The target is a DUF4468 domain-containing protein from Dysgonomonas, and the sequence shown may be a single domain of it. The binder is a nanobody whose loops, CDR1, CDR2 and CDR3, face a site made of a short strand, helical stretches and neighbouring loops.

Target sequence: MKKLTILILLVTASIASKSQSDLPYKALSAFSNDTTAFLRYNFKTRADCYKGKKVADVLKDLQLTPKMFISEPSTRVNKYAGICIYVSNTTMLDILQYPGRKTQSIYIYWPDLMDDTEKTKLRRTYDNGGAWIQQYYDFFKNMIVGEVKY

Starting nanobody: QVQLVESGGGLVQAGGSLRLSCAASRRTFNALIMAWFRQAPGKEREFVAKIMLLSGSTTYGDSVKGRFTISRDKGKNTVYLQMDSLKPEDTAVYYCAAALDRTLSTSEDYFTYWGQGTQVTVSS

A model of the two together, with the target as the first chain:
Amino acid sequence: MKKLTILILLVTASIASKSQSDLPYKALSAFSNDTTAFLRYNFKTRADCYKGKKVADVLKDLQLTPKMFISEPSTRVNKYAGICIYVSNTTMLDILQYPGRKTQSIYIYWPDLMDDTEKTKLRRTYDNGGAWIQQYYDFFKNMIVGEVKY
Amino acid sequence: QVQLVESGGGLVQAGGSLRLSCAASRRTFNALIMAWFRQAPGKEREFVAKIMLLSGSTTYGDSVKGRFTISRDKGKNTVYLQMDSLKPEDTAVYYCAAALDRTLSTSEDYFTYWGQGTQVTVSS
């Protein structure tokens, strides 16, 4: 009985540790258009599939329209940890009006803190509050993903 | 074009109080941080206070900590600076500024929009 229990636990642990990196993408329709379930499965449960990938690989799977991004800051001066991307049906007015409200967003964190100089210059150049545009996609698309969170 | 408009400046005796207001010209203006800076005659512009609009988190310059309070109207691009226990050294033009992304920096380089300033004069 103890030997079988140990074997079951070891097999279960091995399966659990491997399954996250191999989990298949599921479209929004597989969740009956439940955006919370879609985001939770693909960008929380399945998040390890994106480690070491490009930002473009994450956004290819998002299926929801990006509205804007904001930086994830760090305690280091002139460094930032990543970006938060807000998806459709969320506006800055909604966020500011209801600051405690959970919003539909995903977090993309870099493997290491990145210098924020060029990102800051980019936001100043387009001056649109982080509203998602092709130029922001082009800036981020090839950056390496350390971690995705929902 | 977005403009920040300050109000509430004026002349006050030492020990008195003033409340500054700053509003954006457009409702769709998407600032993430609003701040106050000031510039006294013959001095460089200095950071006074900032508020992170999403969290409400505040940061103060050392010379005003405990005397000044920054606050906001929720759901609006409007901020206030309550200035108490005013000193002659607080005499300056006070500028409202806005940043379009989150930063922990207090450097003016992170702030994209600026008001024209409002004069605060504290007499002894």

Residues are numbered sequentially along each chain, not by an antibody scheme. All structures and binding outcomes here are predictions, with no laboratory measurement behind them. Each candidate is made from, and compared with, the best design so far.

## Candidate 1

What happens with N30A in CDR1 and L100I in CDR3?

Prediction: The candidate ranks higher and becomes the best design so far. Ala30 keeps Asn30's contact with target Met92 and adds Leu93, plausibly suiting this nonpolar patch. Ile100 only grazes the target, losing Leu100's backbone hydrogen bond to target Arg123. Neither mutation can be credited alone.

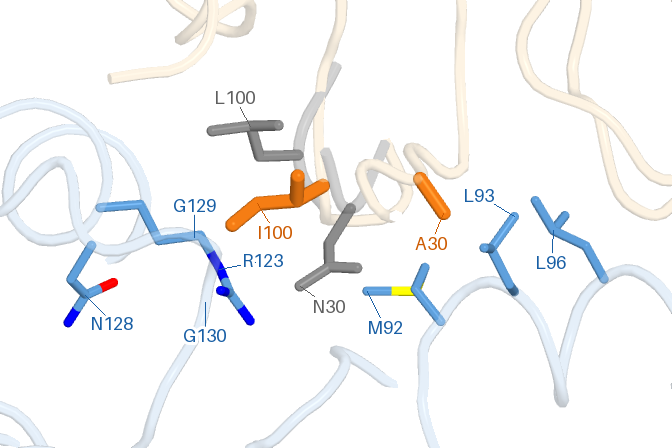
N30A and L100I near target Met92, Leu93 and Arg123, with old side chains gray, new ones orange and target residues blue. Dashes in these pictures mark polar contacts in a single prediction; the text follows the consensus of the predictions, so the two can differ.

## Candidate 2

How does R27F in CDR1 fare alongside D101H in CDR3?

Prediction: The pair comes out far behind, with no reliable placement on the target. Arg27 only brushed target Leu93, whereas Asp101 hydrogen-bonded to target Ser71 and formed salt bridges with Lys119 and Arg123. Losing that negative charge is the likelier cause.

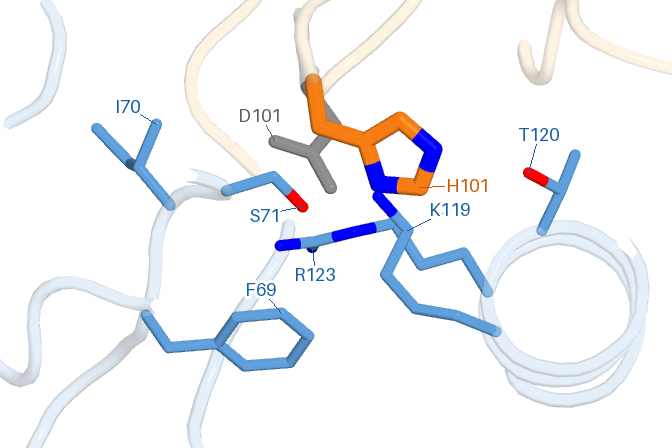
D101H, laid onto the earlier pose, near target Ser71, Lys119 and Arg123.

## Candidate 3

What about T28V in CDR1 with D101E and F111Q in CDR3?

Prediction: Binding is much less likely, by the model, which finds no convincing pose. Thr28 and Phe111 had only glancing contacts, with target Leu93 and Arg124 respectively. Glu101 keeps the charge but is longer, so exact reach may matter too, though the other mutations could contribute.

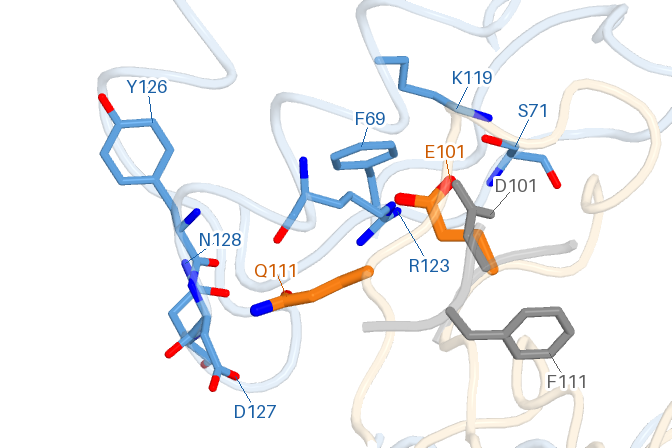
D101E and F111Q, laid onto the earlier pose, near target Ser71, Lys119 and Arg123.

## Candidate 4

What do I100P and Y113L do to CDR3?

Prediction: They severely impair binding in the model, leaving the pose uncertain. Tyr113 hydrogen-bonded to target Asp127 and the Gly129 backbone, which a leucine side chain cannot do. Ile100 made little contact, but proline may distort the loop.

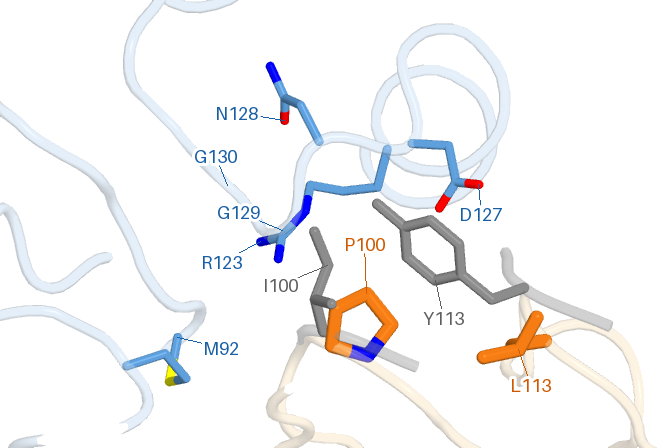
I100P and Y113L near target Arg123, Asp127 and Gly129.

## Candidate 5

Where does L53R in CDR2, with L104V and S105N in CDR3, rank?

Prediction: It ranks lower and is set aside. Arg53 still rests on target Leu96, but brings charge to a nonpolar surface. Val104 keeps target Val77 and loses Leu104's contact with Thr75. Asn105 turns a faint contact with target Asn78 into a hydrogen bond, apparently too little to compensate.

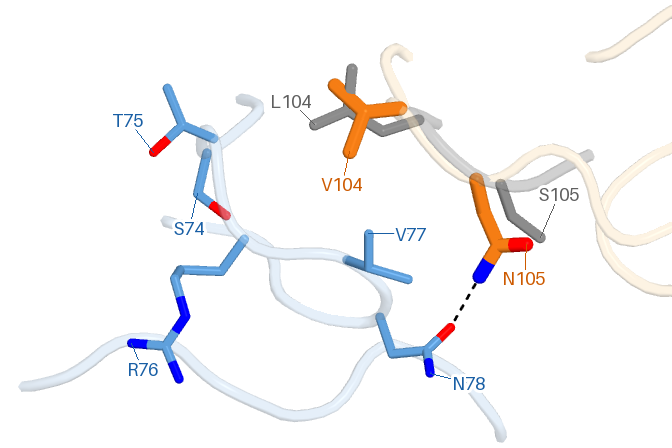
L104V and S105N near target Thr75, Val77 and Asn78.

## Candidate 6

How do L32V in CDR1 and I100M in CDR3 work together?

Prediction: The combination is predicted to be harmful. Met100 packs against target Arg123, which Ile100 only grazed. The shorter Val32 holds target Ile70 but loses Met92, and the binder's Ala30 leaves Met92 and Leu93. Poorer CDR1 packing may explain the drop.

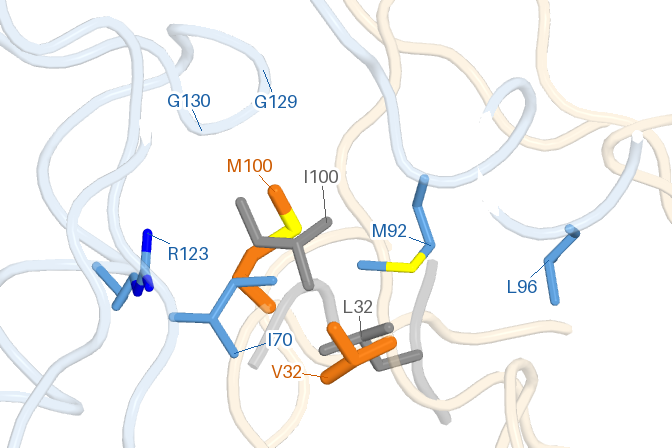
I100M and L32V near target Ile70, Met92 and Arg123.

## Candidate 7

And if L32V comes with R102W and Y113R in CDR3?

Prediction: This candidate comes out ahead, and all three mutations are carried forward. Arg102 touched target Ile70 and Pro73 and formed a salt bridge with Glu72. Trp102 instead lies against Pro73, Ser74 and Tyr80, and aromatic rings often pack well on proline. Arg113 replaces tyrosine's hydrogen bonds with a salt bridge to target Asp127. CDR1 loses the same contacts as before, so the gain probably comes from CDR3.

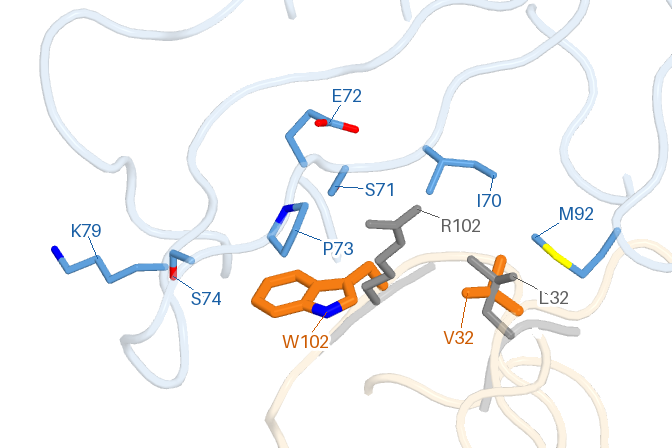
R102W and L32V near target Ile70, Glu72, Pro73 and Met92.

## Candidate 8

What does T103D in CDR3 do by itself?

Prediction: It ranks far lower, with no dependable pose. Thr103 sat just within reach of target Asp116. An aspartate there may be repelled by that like charge, or disturb the loop's shape.

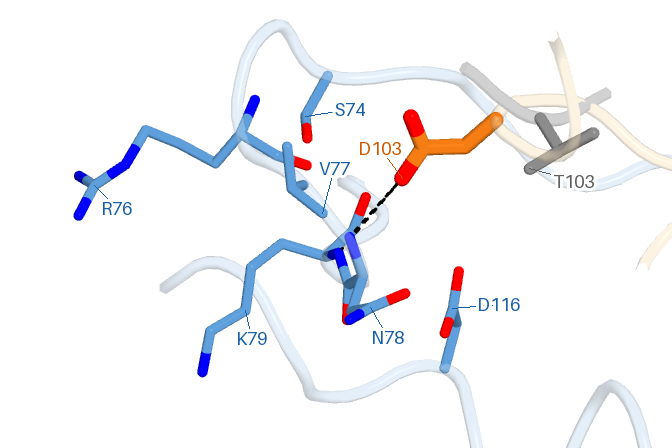
T103D near target Asn78, Lys79 and Asp116.

## Candidate 9

What follows from V32L alone in CDR1?

Prediction: It is predicted to improve binding and is kept. Val32 reached only target Ile70, while Leu32 spans Ile70 and Met92. The binder's Ala30 also returns to Met92 and Leu93. This single mutation isolates leucine's advantage, probably a fuller fit to the hydrophobic patch.

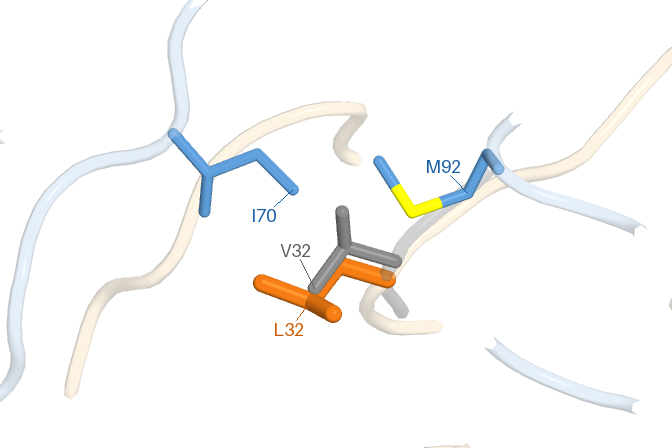
V32L beside target Ile70 and Met92.

## Candidate 10

How does CDR3 respond to D101R and W102T?

Prediction: The design is far less likely to bind, by the model, and its placement is unresolved. Arg101 would put positive charge where Asp101 paired with target Lys119 and Arg123. Thr102 lacks the broad ring that covered target Pro73 and Ser74. Either could be responsible.

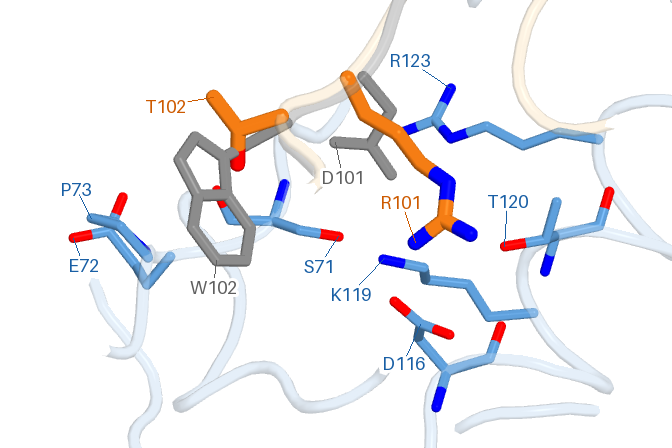
D101R and W102T, laid onto the earlier pose, near target Pro73, Lys119 and Arg123.

## Candidate 11

What is the effect of L54T in CDR2 with D101H in CDR3?

Prediction: The pair is strongly harmful in the model, yielding no trustworthy pose. Leu54 packed against target Ile95 and Leu96, which a small polar threonine would cover poorly. Asp101's salt bridges are given up again. Every replacement of Asp101 has come with a steep fall, though always alongside other mutations.

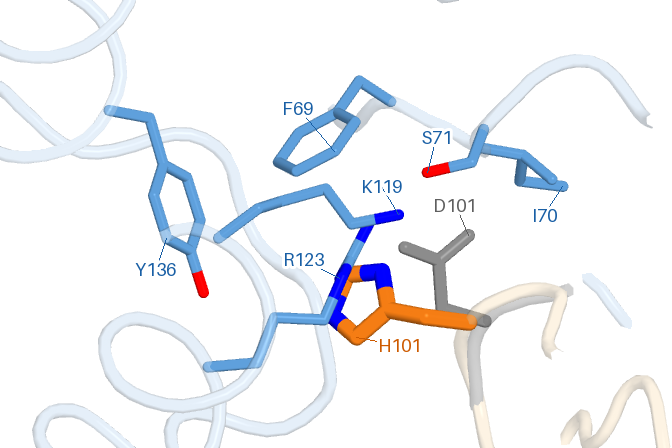
D101H, laid onto the earlier pose, near target Ser71, Lys119 and Arg123.

## Candidate 12

What comes of A30F in CDR1 with T103K and R113Q in CDR3?

Prediction: The candidate falls far behind, without a credible pose. Phenylalanine may be too bulky where Ala30 met target Met92 and Leu93, and Gln113 cannot keep the salt bridge to target Asp127. Lys103 might be expected to suit target Asp116, but any benefit is hidden in this combination.

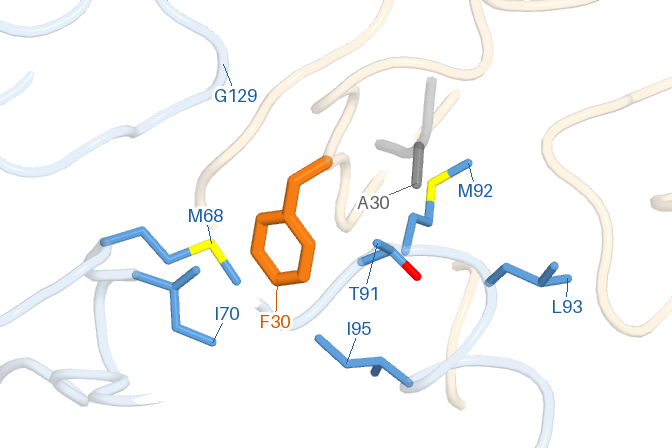
A30F near target Ile70, Met92 and Leu93.

## Candidate 13

How do I100S and R113Y in CDR3 compare with the best design so far?

Prediction: They rank higher, and both are kept. Ile100 simply leaned on target Arg123. Ser100 hydrogen-bonds to Arg123 and Asp127, restores the backbone bond to Arg123, and touches Met92 and Gly129. Tyr113 trades the Asp127 salt bridge for a hydrogen bond and packing, and the binder's Asp109 gains a salt bridge with target Arg124. A small hydroxyl seems to suit these charged neighbours, though the mutations share the credit.

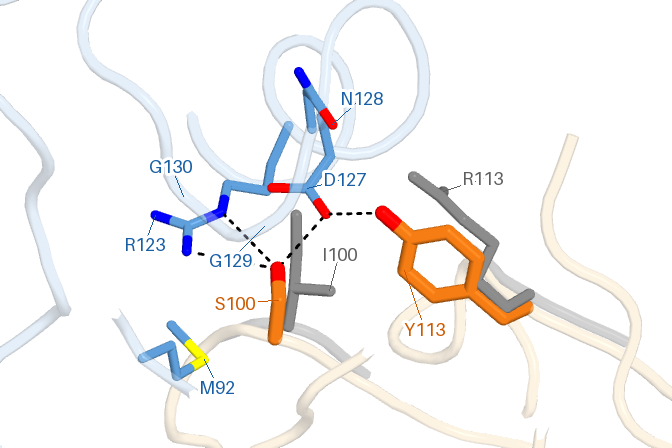
I100S and R113Y near target Met92, Arg123 and Asp127.

## Candidate 14

What happens when T28N and L32K in CDR1 join D109L in CDR3?

Prediction: Modelled binding is greatly impaired, and no pose is well supported. Thr28 hardly met target Leu93. Lys32, however, would bring charge to target Ile70 and Met92, and Leu109 cannot form Asp109's salt bridge with target Arg124. Both are plausible causes.

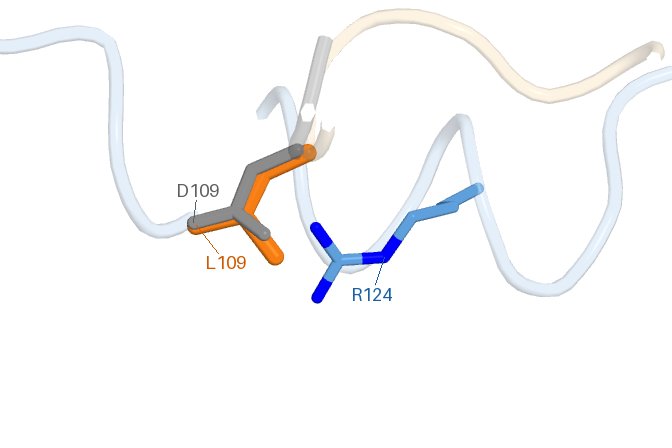
D109L, laid onto the earlier pose, beside target Arg124.

## Candidate 15

How does M34T in CDR1 fare with W102R in CDR3?

Prediction: It ranks far lower. Arg102 regains the salt bridge with target Glu72 and a hydrogen bond to the Ser71 backbone, keeping Pro73 but losing Ser74. Neither Met34 nor Thr34 holds a lasting target contact, so any effect there is probably indirect. The contacts do not explain so large a drop.

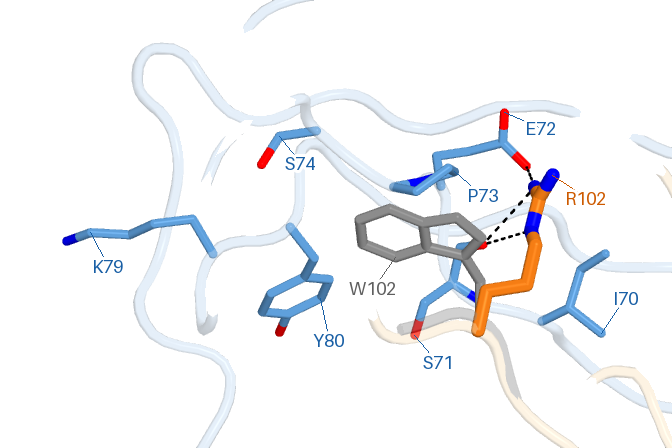
W102R near target Ser71, Glu72, Pro73 and Ser74.

## Candidate 16

And what about W102R with L104I, both in CDR3?

Prediction: This pair also comes out far behind. Ile104 touches target Thr75, Arg76 and Val77 just as leucine did. Arg102 again pairs with target Glu72 and leaves Ser74, while the binder's Leu53 loses Leu96 and Ser100 loses its bond to Asp127. As the mutation shared with the previous candidate, W102R is the likelier cause.

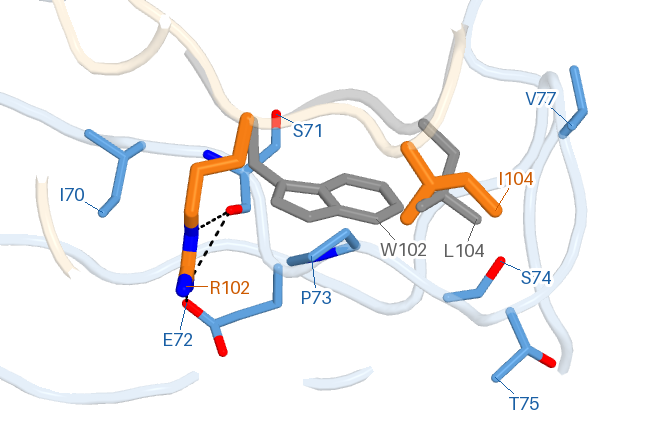
W102R and L104I near target Glu72, Pro73, Thr75 and Val77.

## The resulting design

Candidate 13 is the best overall. It ranks far above the starting nanobody, with a confidently predicted interface, and differs from it by N30A, L100S and R102W.

Final sequence: QVQLVESGGGLVQAGGSLRLSCAASRRTFAALIMAWFRQAPGKEREFVAKIMLLSGSTTYGDSVKGRFTISRDKGKNTVYLQMDSLKPEDTAVYYCAAASDWTLSTSEDYFTYWGQGTQVTVSS

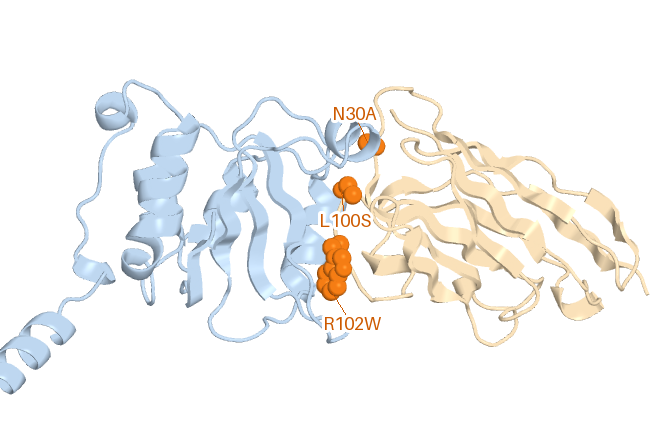
The final complex, with the target pale blue, the binder pale orange and side chains that differ from the start as orange spheres.

## What the predictions favor

On the target's hydrophobic patch of Ile70, Met92, Leu93, Ile95 and Leu96, the predictions favor a small Ala30 and leucines at binder positions 32, 53 and 54. Leu32 has the most direct support.

The target's charged residues appear to want closely fitted polar partners: Asp101 for Lys119 and Arg123, as well as Ser71; Ser100 for Arg123 and Asp127; Asp109 for Arg124; and a hydrogen-bond donor such as Tyr113 for Asp127. The binder's Tyr110, never mutated, bonds to target Asn78 and Asp116. Along the target loop from Pro73 to Val77, the predictions favor packing by aromatic Trp102 and aliphatic Leu104.

They disfavor aspartate at binder position 103 and valine at 32. Evidence from combined mutations also argues against replacing Asp101 or Trp102, bulk at 30, proline at 100, and charge against the hydrophobic patch.